Nanobody substitutions at the surface of ribosomal protein bS16

The target, small ribosomal subunit protein bS16 from an Alphaproteobacteria bacterium: MALKIRLARGGAKKNPYYRIVVAESRRARDGAFIEKVGTYNPLLDQADENRVTAKADRIKYWISVGAKPSDRVALLLSGLGLCEKPAITETPKKSAPKKKAQERLKAASEAAAASESAEVAAE

The starting nanobody: QVQLQESGGGLVQAGGSLRLSCVASGRISSDDIFVWFRQAPGKERKFVAAIRDGRTLYAESVKGRFTISRDNAKNTVHLQMNSLKPEDTAVYYCHSTDPTTYPPYWGKGTQVTVSS

Folding the sequences together gives this model.
Amino acid sequence: MALKIRLARGGAKKNPYYRIVVAESRRARDGAFIEKVGTYNPLLDQADENRVTAKADRIKYWISVGAKPSDRVALLLSGLGLCEKPAITETPKKSAPKKKAQERLKAASEAAAASESAEVAAE
Amino acid sequence: QVQLQESGGGLVQAGGSLRLSCVASGRISSDDIFVWFRQAPGKERKFVAAIRDGRTLYAESVKGRFTISRDNAKNTVHLQMNSLKPEDTAVYYCHSTDPTTYPPYWGKGTQVTVSS
């Protein structure tokens, strides 16, 4: 799990802007990345073609060699047809019984968390 | 167009070290991304390490043991492999990818064999 495609915050403080980058998944100490493959500007209207930009050939290349898009990136890229939509809303994760403690009688369904702090959220 | 030549493979005992080299020829940009992959017999090719302009990425299985580096003056990329394990046995391939174009070649590979 060393190679990911994730969001990295850029732009000015008052004008949020994200890069879509290929980076190491284990550590985001300094926000280092190997390649920028797209952009995401959440301030643009959803119909604006510049809201999400993607270098399709570069993204396909990195996925082919084992890079994994974060859930937020996968959602954005699925709108462009570049990867599958993440299974957040279609496969709700249920609570598993605890093996060590007395488990609940019934696994409880937990809504999939769609927490989209892409810069370092995966920590 | 980039041509890549790997060297430095061989047979080594577990715990030993090897240093692989990849010499790139043709038109090479300082922005080119160099990647090491490896392929064990009967298995798919797997990512090992990448370098671009001093930034590095490593597969989790090699982090802390392998170091990738680049000598821009000689267009050469190195993979220093320390604390080698039998599971590191594979053919190691050097690959170059250009952010503006997809590179046409893989190298022929260099065999690394780690005996227990």

Both chains are numbered sequentially, without an antibody numbering scheme. The structures are computed rather than measured, so every effect on binding is a prediction.

The target site combines a helical face (Asp57, Arg58, Tyr61, Trp62, Val65) with strand residues (Leu3, Val22 to Glu24, Ile34, Glu35) and neighbouring loops. Initially, the binder's CDR1 residue Ile33 packs against target Ile34, Glu35 and Trp62. In CDR2, Arg52 and Arg55 hydrogen-bond to the target backbone at Ile34 and Phe33, while Leu57 covers target Ala23, Glu24 and Ile34. CDR3 residues His95, Thr97 and Tyr102 gather around target Tyr61, and framework Phe37 and Phe47 meet target Val65 and Leu3. Each design alters the template, meaning the best binder so far, and is compared with it.

1. Consider I33T+T97V. Relative to the template, predicted affinity is lowered. No reliable pose emerges, so the new contacts are unknown. In CDR1, threonine puts a hydroxyl where isoleucine packs against target Ile34 and Trp62. In CDR3, valine removes the hydroxyl from a residue that hydrogen-bonds to target Arg58. Either mismatch could contribute.

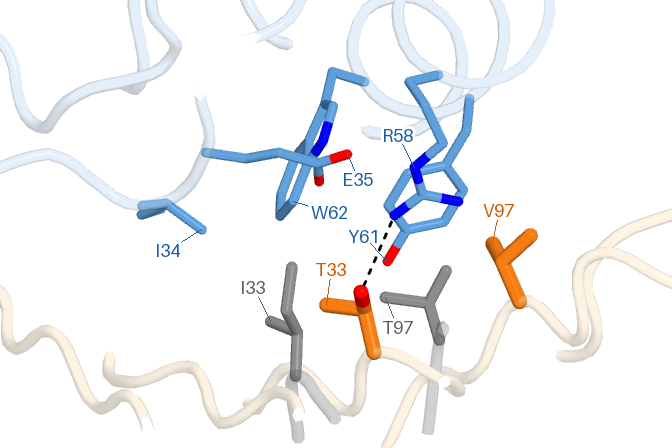
I33T+T97V beside target Ile34, Glu35, Arg58, Tyr61 and Trp62, with old side chains gray, new ones orange and target residues blue. The close-ups each come from a single predicted structure, whose polar contacts are dashed; some don't hold up in repeat predictions, and the text doesn't count them.

2. I51L+T97V+Y102W is predicted to be a roughly neutral change. Binder Val97 bonds to target Arg58 through its backbone and packs on Tyr61 and Trp62, so valine can be accommodated. Binder Trp102 spreads over target Lys60, Tyr61 and Ser64. In CDR2, Leu51 gives up a marginal contact and Arg55 loses its bond to target Phe33. Gains and losses may cancel, and the template stands.

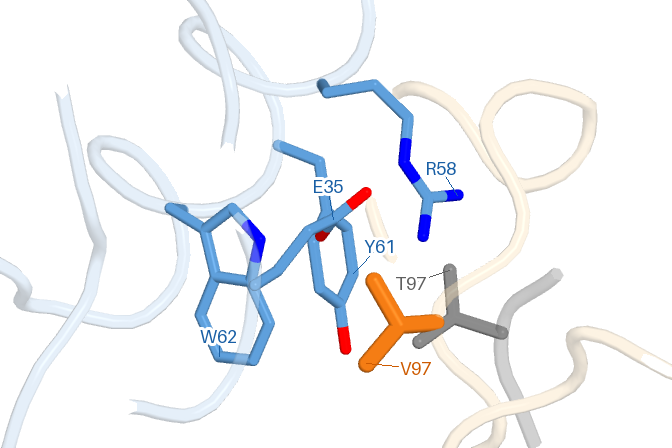
T97V with target Glu35, Arg58, Tyr61 and Trp62.

3. The R52D+T97V+Y102G variant, modelled with the target, is seemingly a weaker binder. Its placement is uncertain. Aspartate reverses the charge of a CDR2 residue that lies against target Ile34, next to acidic Glu35, while glycine removes a ring that packs on target Tyr61. Since T97V appears in a neutral design, these two are the likelier causes.

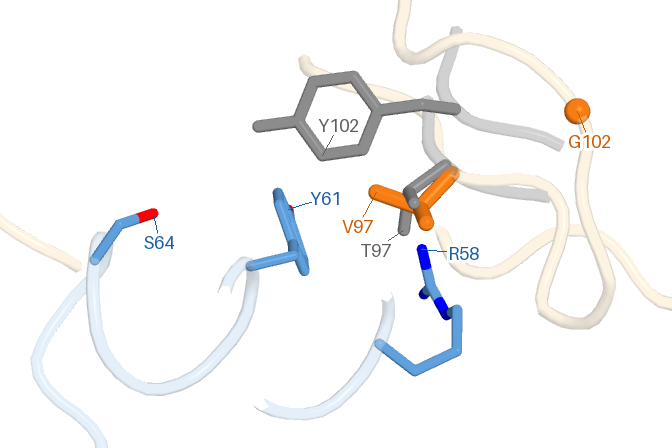
T97V+Y102G laid onto the template's pose, near target Arg58, Tyr61 and Ser64.

4. With T56D+Y58W+Y102H+P104G, predicted affinity rises. In CDR2, Asp56 forms a salt bridge and a backbone hydrogen bond with target Arg27, where threonine had no stable partner. In CDR3, His102 packs on target Asp57 and Arg58 instead of Tyr61. Binder Trp58 only grazes the target, and Gly104 makes no lasting contact. The charge pair and the shifted CDR3 contact are both plausible contributors. This design becomes the template.

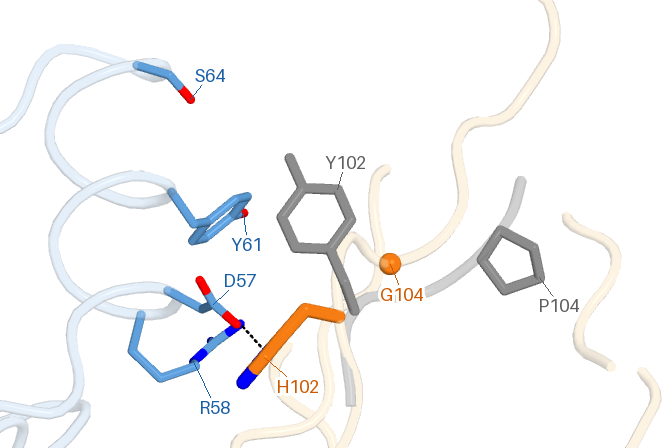
Y102H+P104G with target Asp57, Arg58, Tyr61 and Ser64.

5. D56I+T100S+H102S probably gives a better binder in the model. Binder Ser102 replaces histidine's packing with a backbone hydrogen bond to target Arg58, and binder Leu57 extends onto target Ala32. Binder Ile56 and Ser100 have no steady partners. The salt bridge to target Arg27 disappears, as does one between binder Glu60 and target Arg26, so neither seems essential. All three substitutions are carried forward.

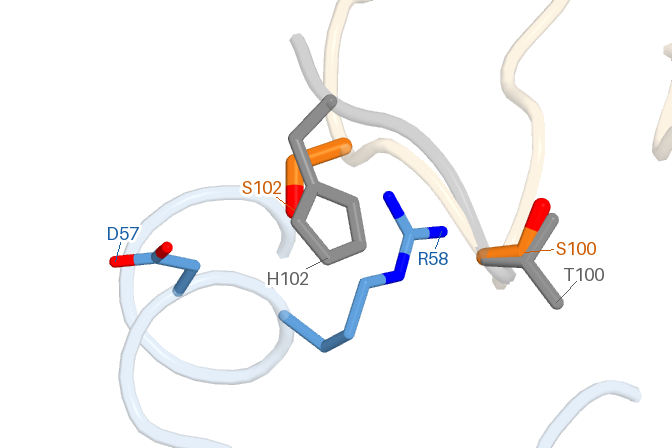
H102S+T100S near target Asp57 and Arg58.

6. Modelled in complex, R52S+T97N appears a much weaker binder. The template's Arg52 packs on target Ile34 and bonds to its backbone, while its Thr97 engages target Arg58 and Tyr61. Both replacements can form hydrogen bonds, but without a dependable pose the contacts cannot explain the decline.

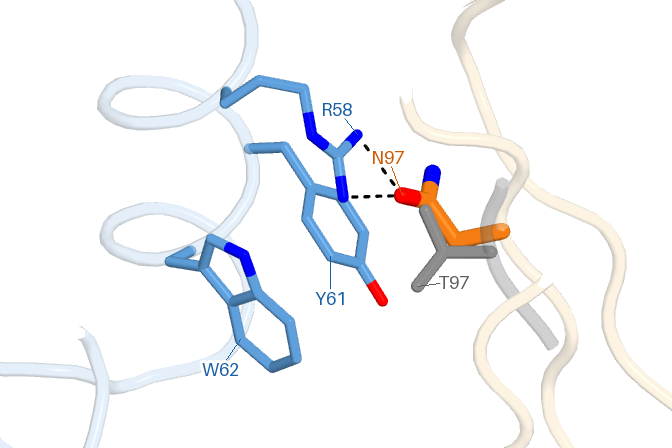
T97N beside target Arg58, Tyr61 and Trp62.

7. Consider R52K+S102A, for which computed affinity is lowered. Binder Lys52 keeps the positive charge but loses the backbone bond to target Ile34 and hardly reaches it, and binder Ala50 also leaves Ile34. Binder Ala102 no longer bonds to target Arg58. Although binder Arg55 regains its bond to target Phe33, both CDR2 and CDR3 seem to loosen.

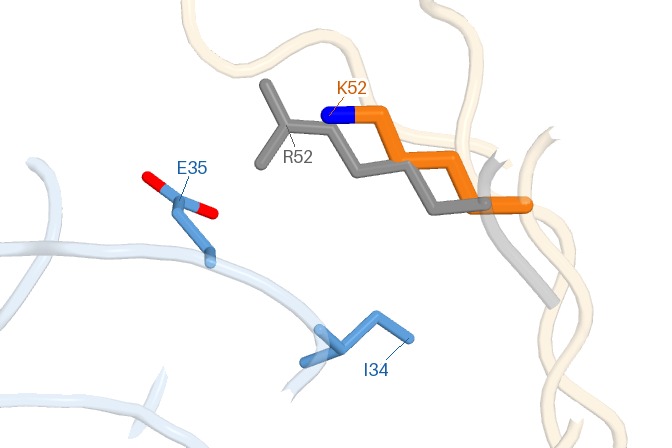
R52K beside target Ile34 and Glu35.

8. I51L+L57R+S102W is predicted to bind far worse. The complex has no convincing arrangement. Binder Leu57 normally covers a largely nonpolar patch including target Ala23, Ala32 and Ile34, where a charged arginine would probably be costly to bury. I51L and Trp102 both occur in the neutral design 2, which points towards L57R, though the template has since changed.

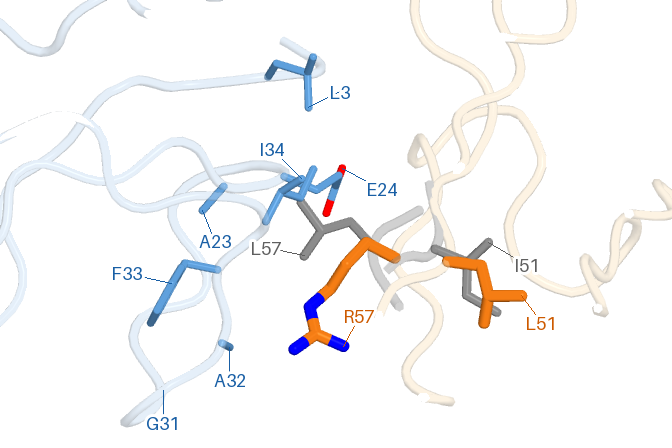
L57R+I51L with target Leu3, Ala23, Glu24, Ala32, Phe33 and Ile34.

9. The V35Y+W58M+P99R+S102D variant is seemingly much weaker in the model. No pose is trustworthy. Tyrosine adds bulk in CDR1 where valine just reaches target Trp62, and methionine replaces a marginal CDR2 contact with target Glu24. In CDR3, arginine displaces a proline resting on target Glu35, and aspartate brings negative charge near target Asp57. These effects cannot be separated.

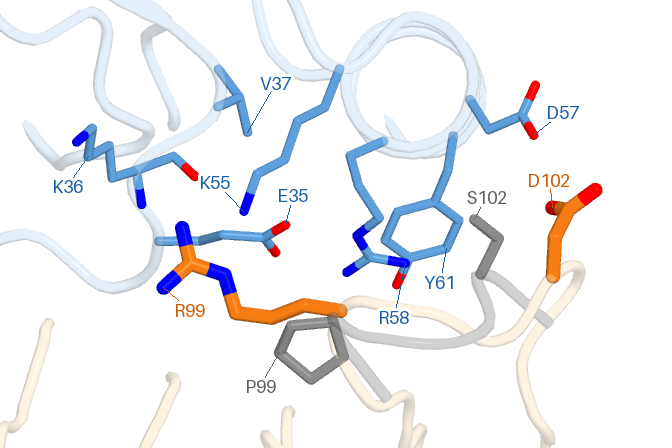
S102D+P99R laid onto the template's pose, near target Glu35, Asp57, Arg58 and Tyr61.

10. For R55K+T97N+S102A, expected affinity falls sharply. Binder Asn97 preserves threonine's contacts with target Arg58 and Tyr61. However, binder Lys55 only brushes target Phe33, perhaps because it lacks arginine's flat guanidinium group, and binder Ala102 loses the bond to Arg58. Binder Leu57 and Pro99 also release target Ala32 and Glu35, respectively. The visible losses thus lie away from position 97.

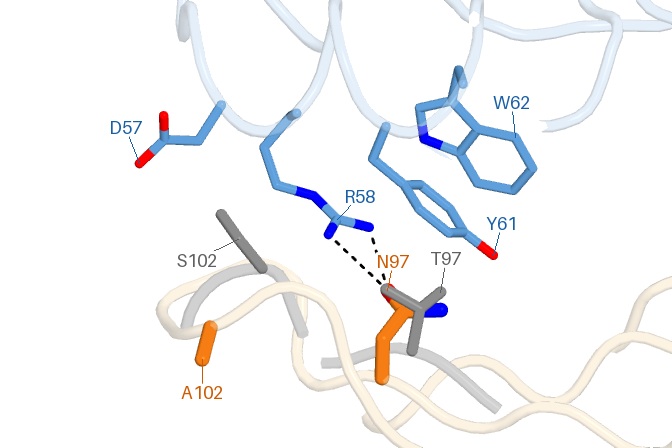
T97N+S102A with target Asp57, Arg58, Tyr61 and Trp62.

11. I33V+L57I+T97I+P99L is probably a far worse binder by prediction. It cannot be placed with confidence. Valine shortens the CDR1 side chain against target Trp62, and isoleucine alters the branching of the CDR2 residue on target Ala23 and Ile34. CDR3 loses a hydroxyl near target Arg58 and a rigid proline. All the new residues are hydrophobic, suggesting that hydrophobicity alone does not secure a fit.

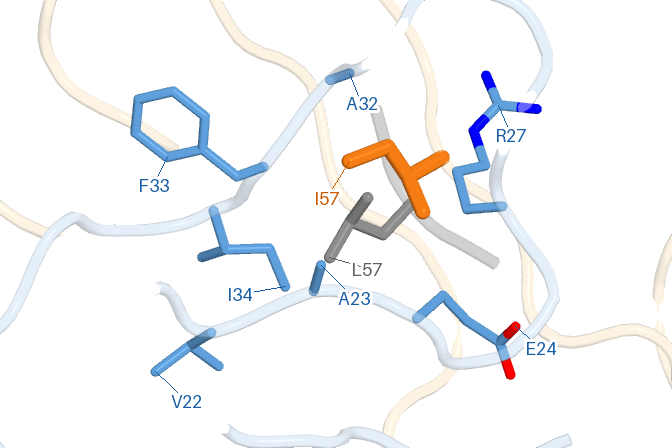
L57I among target Val22, Ala23, Glu24, Ala32, Phe33 and Ile34.

12. As modelled, R52S+T97G seems a weaker binder. Binder Ser52 retains both the packing and the backbone bond at target Ile34, so a small residue can serve there. Binder Gly97 bonds to target Arg58 through its backbone but has no side chain to lay on Tyr61, and binder Pro99 leaves target Glu35. These CDR3 losses may outweigh added packing by binder Val35, Phe47 and Arg55.

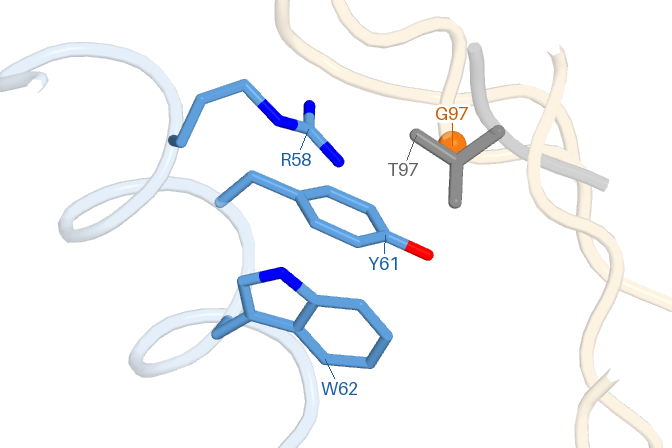
T97G beside target Arg58, Tyr61 and Trp62.

13. Consider W58Y+T97N+P103K. Predicted affinity is raised, and this design becomes the template. Binder Asn97 keeps the bond to target Arg58 and the packing on Tyr61, the restored Tyr58 skims target Glu24, and Lys103 has no steady partner. Binder Ile33 actually loses target Ile34 and Glu35, and binder Pro99 loses Glu35. The contacts do not account for the gain, though T97N is evidently tolerable in this combination.

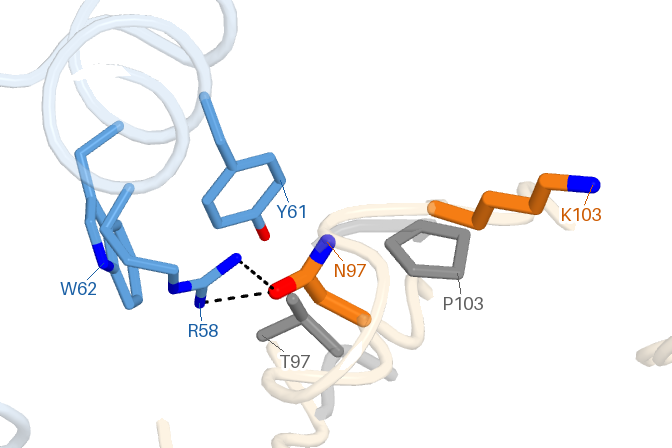
T97N+P103K near target Arg58, Tyr61 and Trp62.

14. I51L+I56V+P99A+S102D is expected to bind much worse. The CDR2 substitutions leave their sparse contacts unchanged, and binder Ala99 touches the target only lightly. Binder Asp102 converts serine's hydrogen bond with target Arg58 into a salt bridge, but also sits close to target Asp57. Repulsion there, or a more flexible CDR3 without proline, may outweigh the new charge pair.

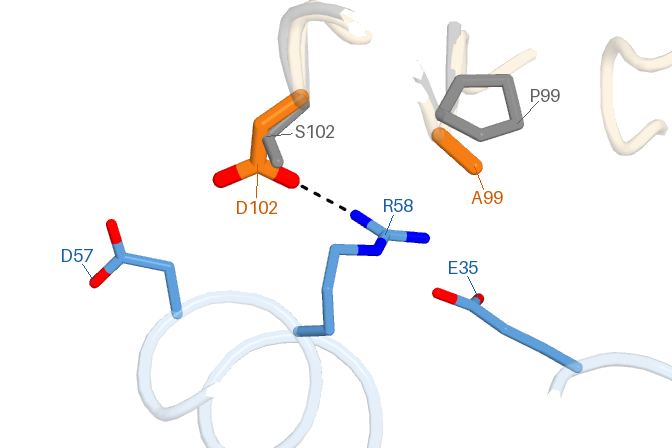
S102D+P99A near target Glu35, Asp57 and Arg58, with the old binder laid onto the new pose.

15. The modelled R52F+R55Y+H95Y variant appears far weaker. No credible pose is found. Aromatic rings replace the CDR2 arginines on target Phe33 and Ile34, including Arg55, which bonds to the Phe33 backbone. Tyrosine also enlarges the CDR3 residue that bonds to and packs on target Tyr61. Crowding and lost hydrogen bonds are both possible.

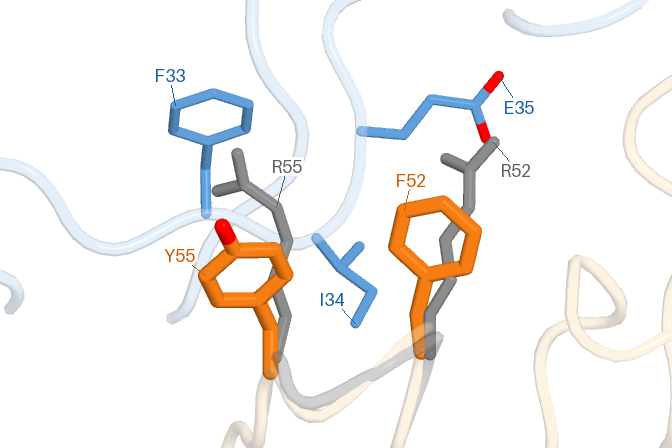
R55Y+R52F laid onto the template's pose, beside target Phe33, Ile34 and Glu35.

16. With R55K+N97M+P99E, computed affinity declines. Binder Glu99 gains a salt bridge to target Arg58, but Met97 can only pack against that residue, and Ser102 loses its hydrogen bond to it too. Binder Lys55 gives up the bond and close packing at target Phe33, while binder Arg52 approaches the like-charged Arg58. Again, a salt bridge seems not to repay the accompanying losses.

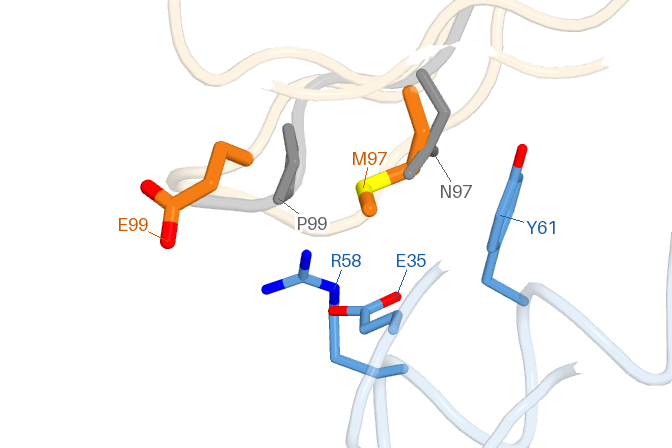
N97M+P99E with target Glu35, Arg58 and Tyr61.

17. R52S+G54D is probably a better binder, as modelled. Locally, CDR2 does less: Ser52 scarcely meets target Ile34, and Asp54 has no persistent contact. Elsewhere, binder Val35 packs on target Trp62, and binder Ser102 packs on target Asp57 and bonds to its backbone. The binder may settle closer to the helix, but R52S also occurs in two weaker designs, so any benefit depends on context. Both substitutions enter the template.

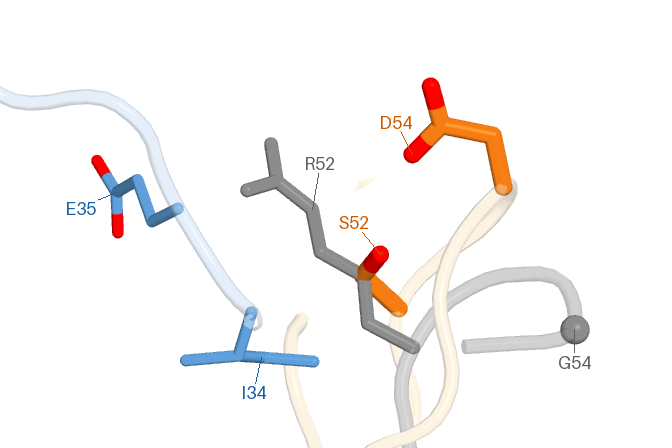
R52S+G54D near target Ile34 and Glu35.

18. In the modelled complex, A50F+I51L+L57G is seemingly much weaker. Within CDR2, Phe50 extends alanine's packing on target Ile34 to Phe33, but Gly57 abandons target Ala23, Ala32 and Ile34, and Leu51 drifts out of contact. Binder Val35 and Arg55 also lose packing. The added ring apparently cannot compensate for the uncovered patch.

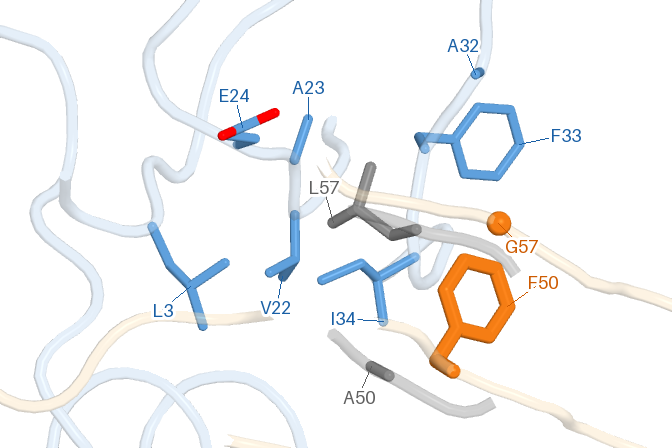
L57G+A50F with target Leu3, Ala23, Ala32, Phe33 and Ile34.

19. Consider L57G+D98I+P99K. Predicted affinity is greatly lowered. Binder Gly57 keeps only a faint contact with target Ile34. In CDR3, Ile98 remains marginal and Lys99 packs on target Glu35 and Arg58, while binder Val35 loses target Trp62 and Ser102 loses its bond to target Asp57. L57G is shared with design 18, which strengthens the inference that the leucine matters.

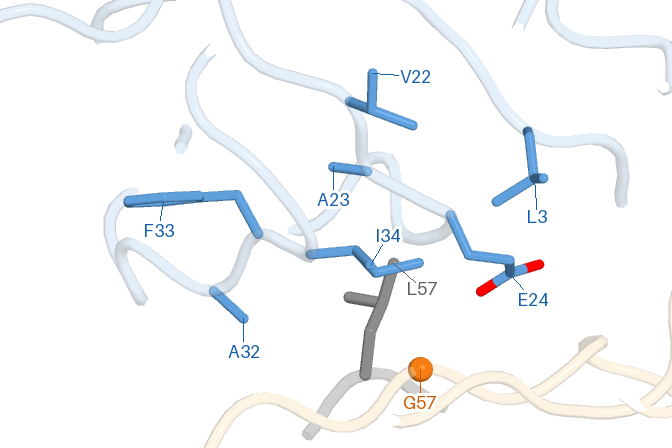
L57G with target Leu3, Ala23, Ala32, Phe33 and Ile34.

The best overall is design 17, which carries R52S+G54D+T56I+T97N+T100S+Y102S+P103K+P104G relative to the start. It is predicted to bind far better than the starting nanobody, although its modelled interface is only moderately certain.

Its sequence: QVQLQESGGGLVQAGGSLRLSCVASGRISSDDIFVWFRQAPGKERKFVAAISDDRILYAESVKGRFTISRDNAKNTVHLQMNSLKPEDTAVYYCHSNDPSTSKGYWGKGTQVTVSS

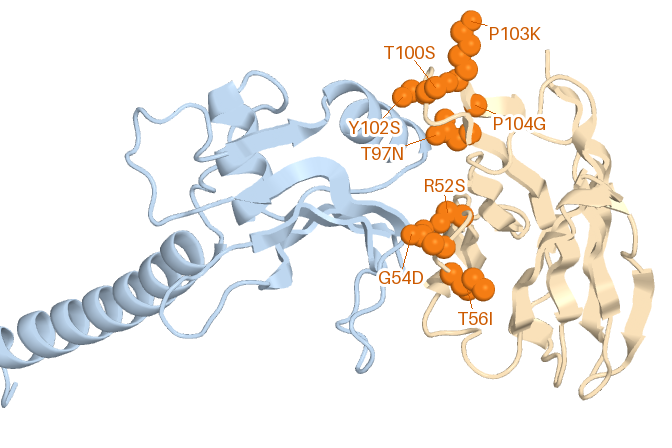
The final complex, with the target pale blue, the binder pale orange and side chains that differ from the start as orange spheres.

The predictions favor a binder that holds both the strand surface and the helix, although no substitution is tested alone. On the strand side, they favor binder Leu57 over target Ala23, Ala32 and Ile34, with Ala50 on Ile34 and Arg55 on Phe33. Binder position 52 accepts arginine or, in a suitable context, serine. Nonpolar residues complete the packing: binder Ile33 and Val35 on target Trp62, Phe37 on Val65, and Phe47 on Leu3.

On the helix, they favor compact, uncharged hydrogen-bonding residues. Binder His95 bonds to target Tyr61, asparagine or threonine at binder position 97 bridges target Arg58 and Tyr61, and binder Ser102 engages target Asp57 and Arg58. The models argue against replacing binder Leu57, Arg55, Ile33 or Pro99, since every design that does so fares worse. They also disfavor alanine or aspartate at binder position 102, and salt bridges to target Arg58 gained at the expense of these hydrogen bonds.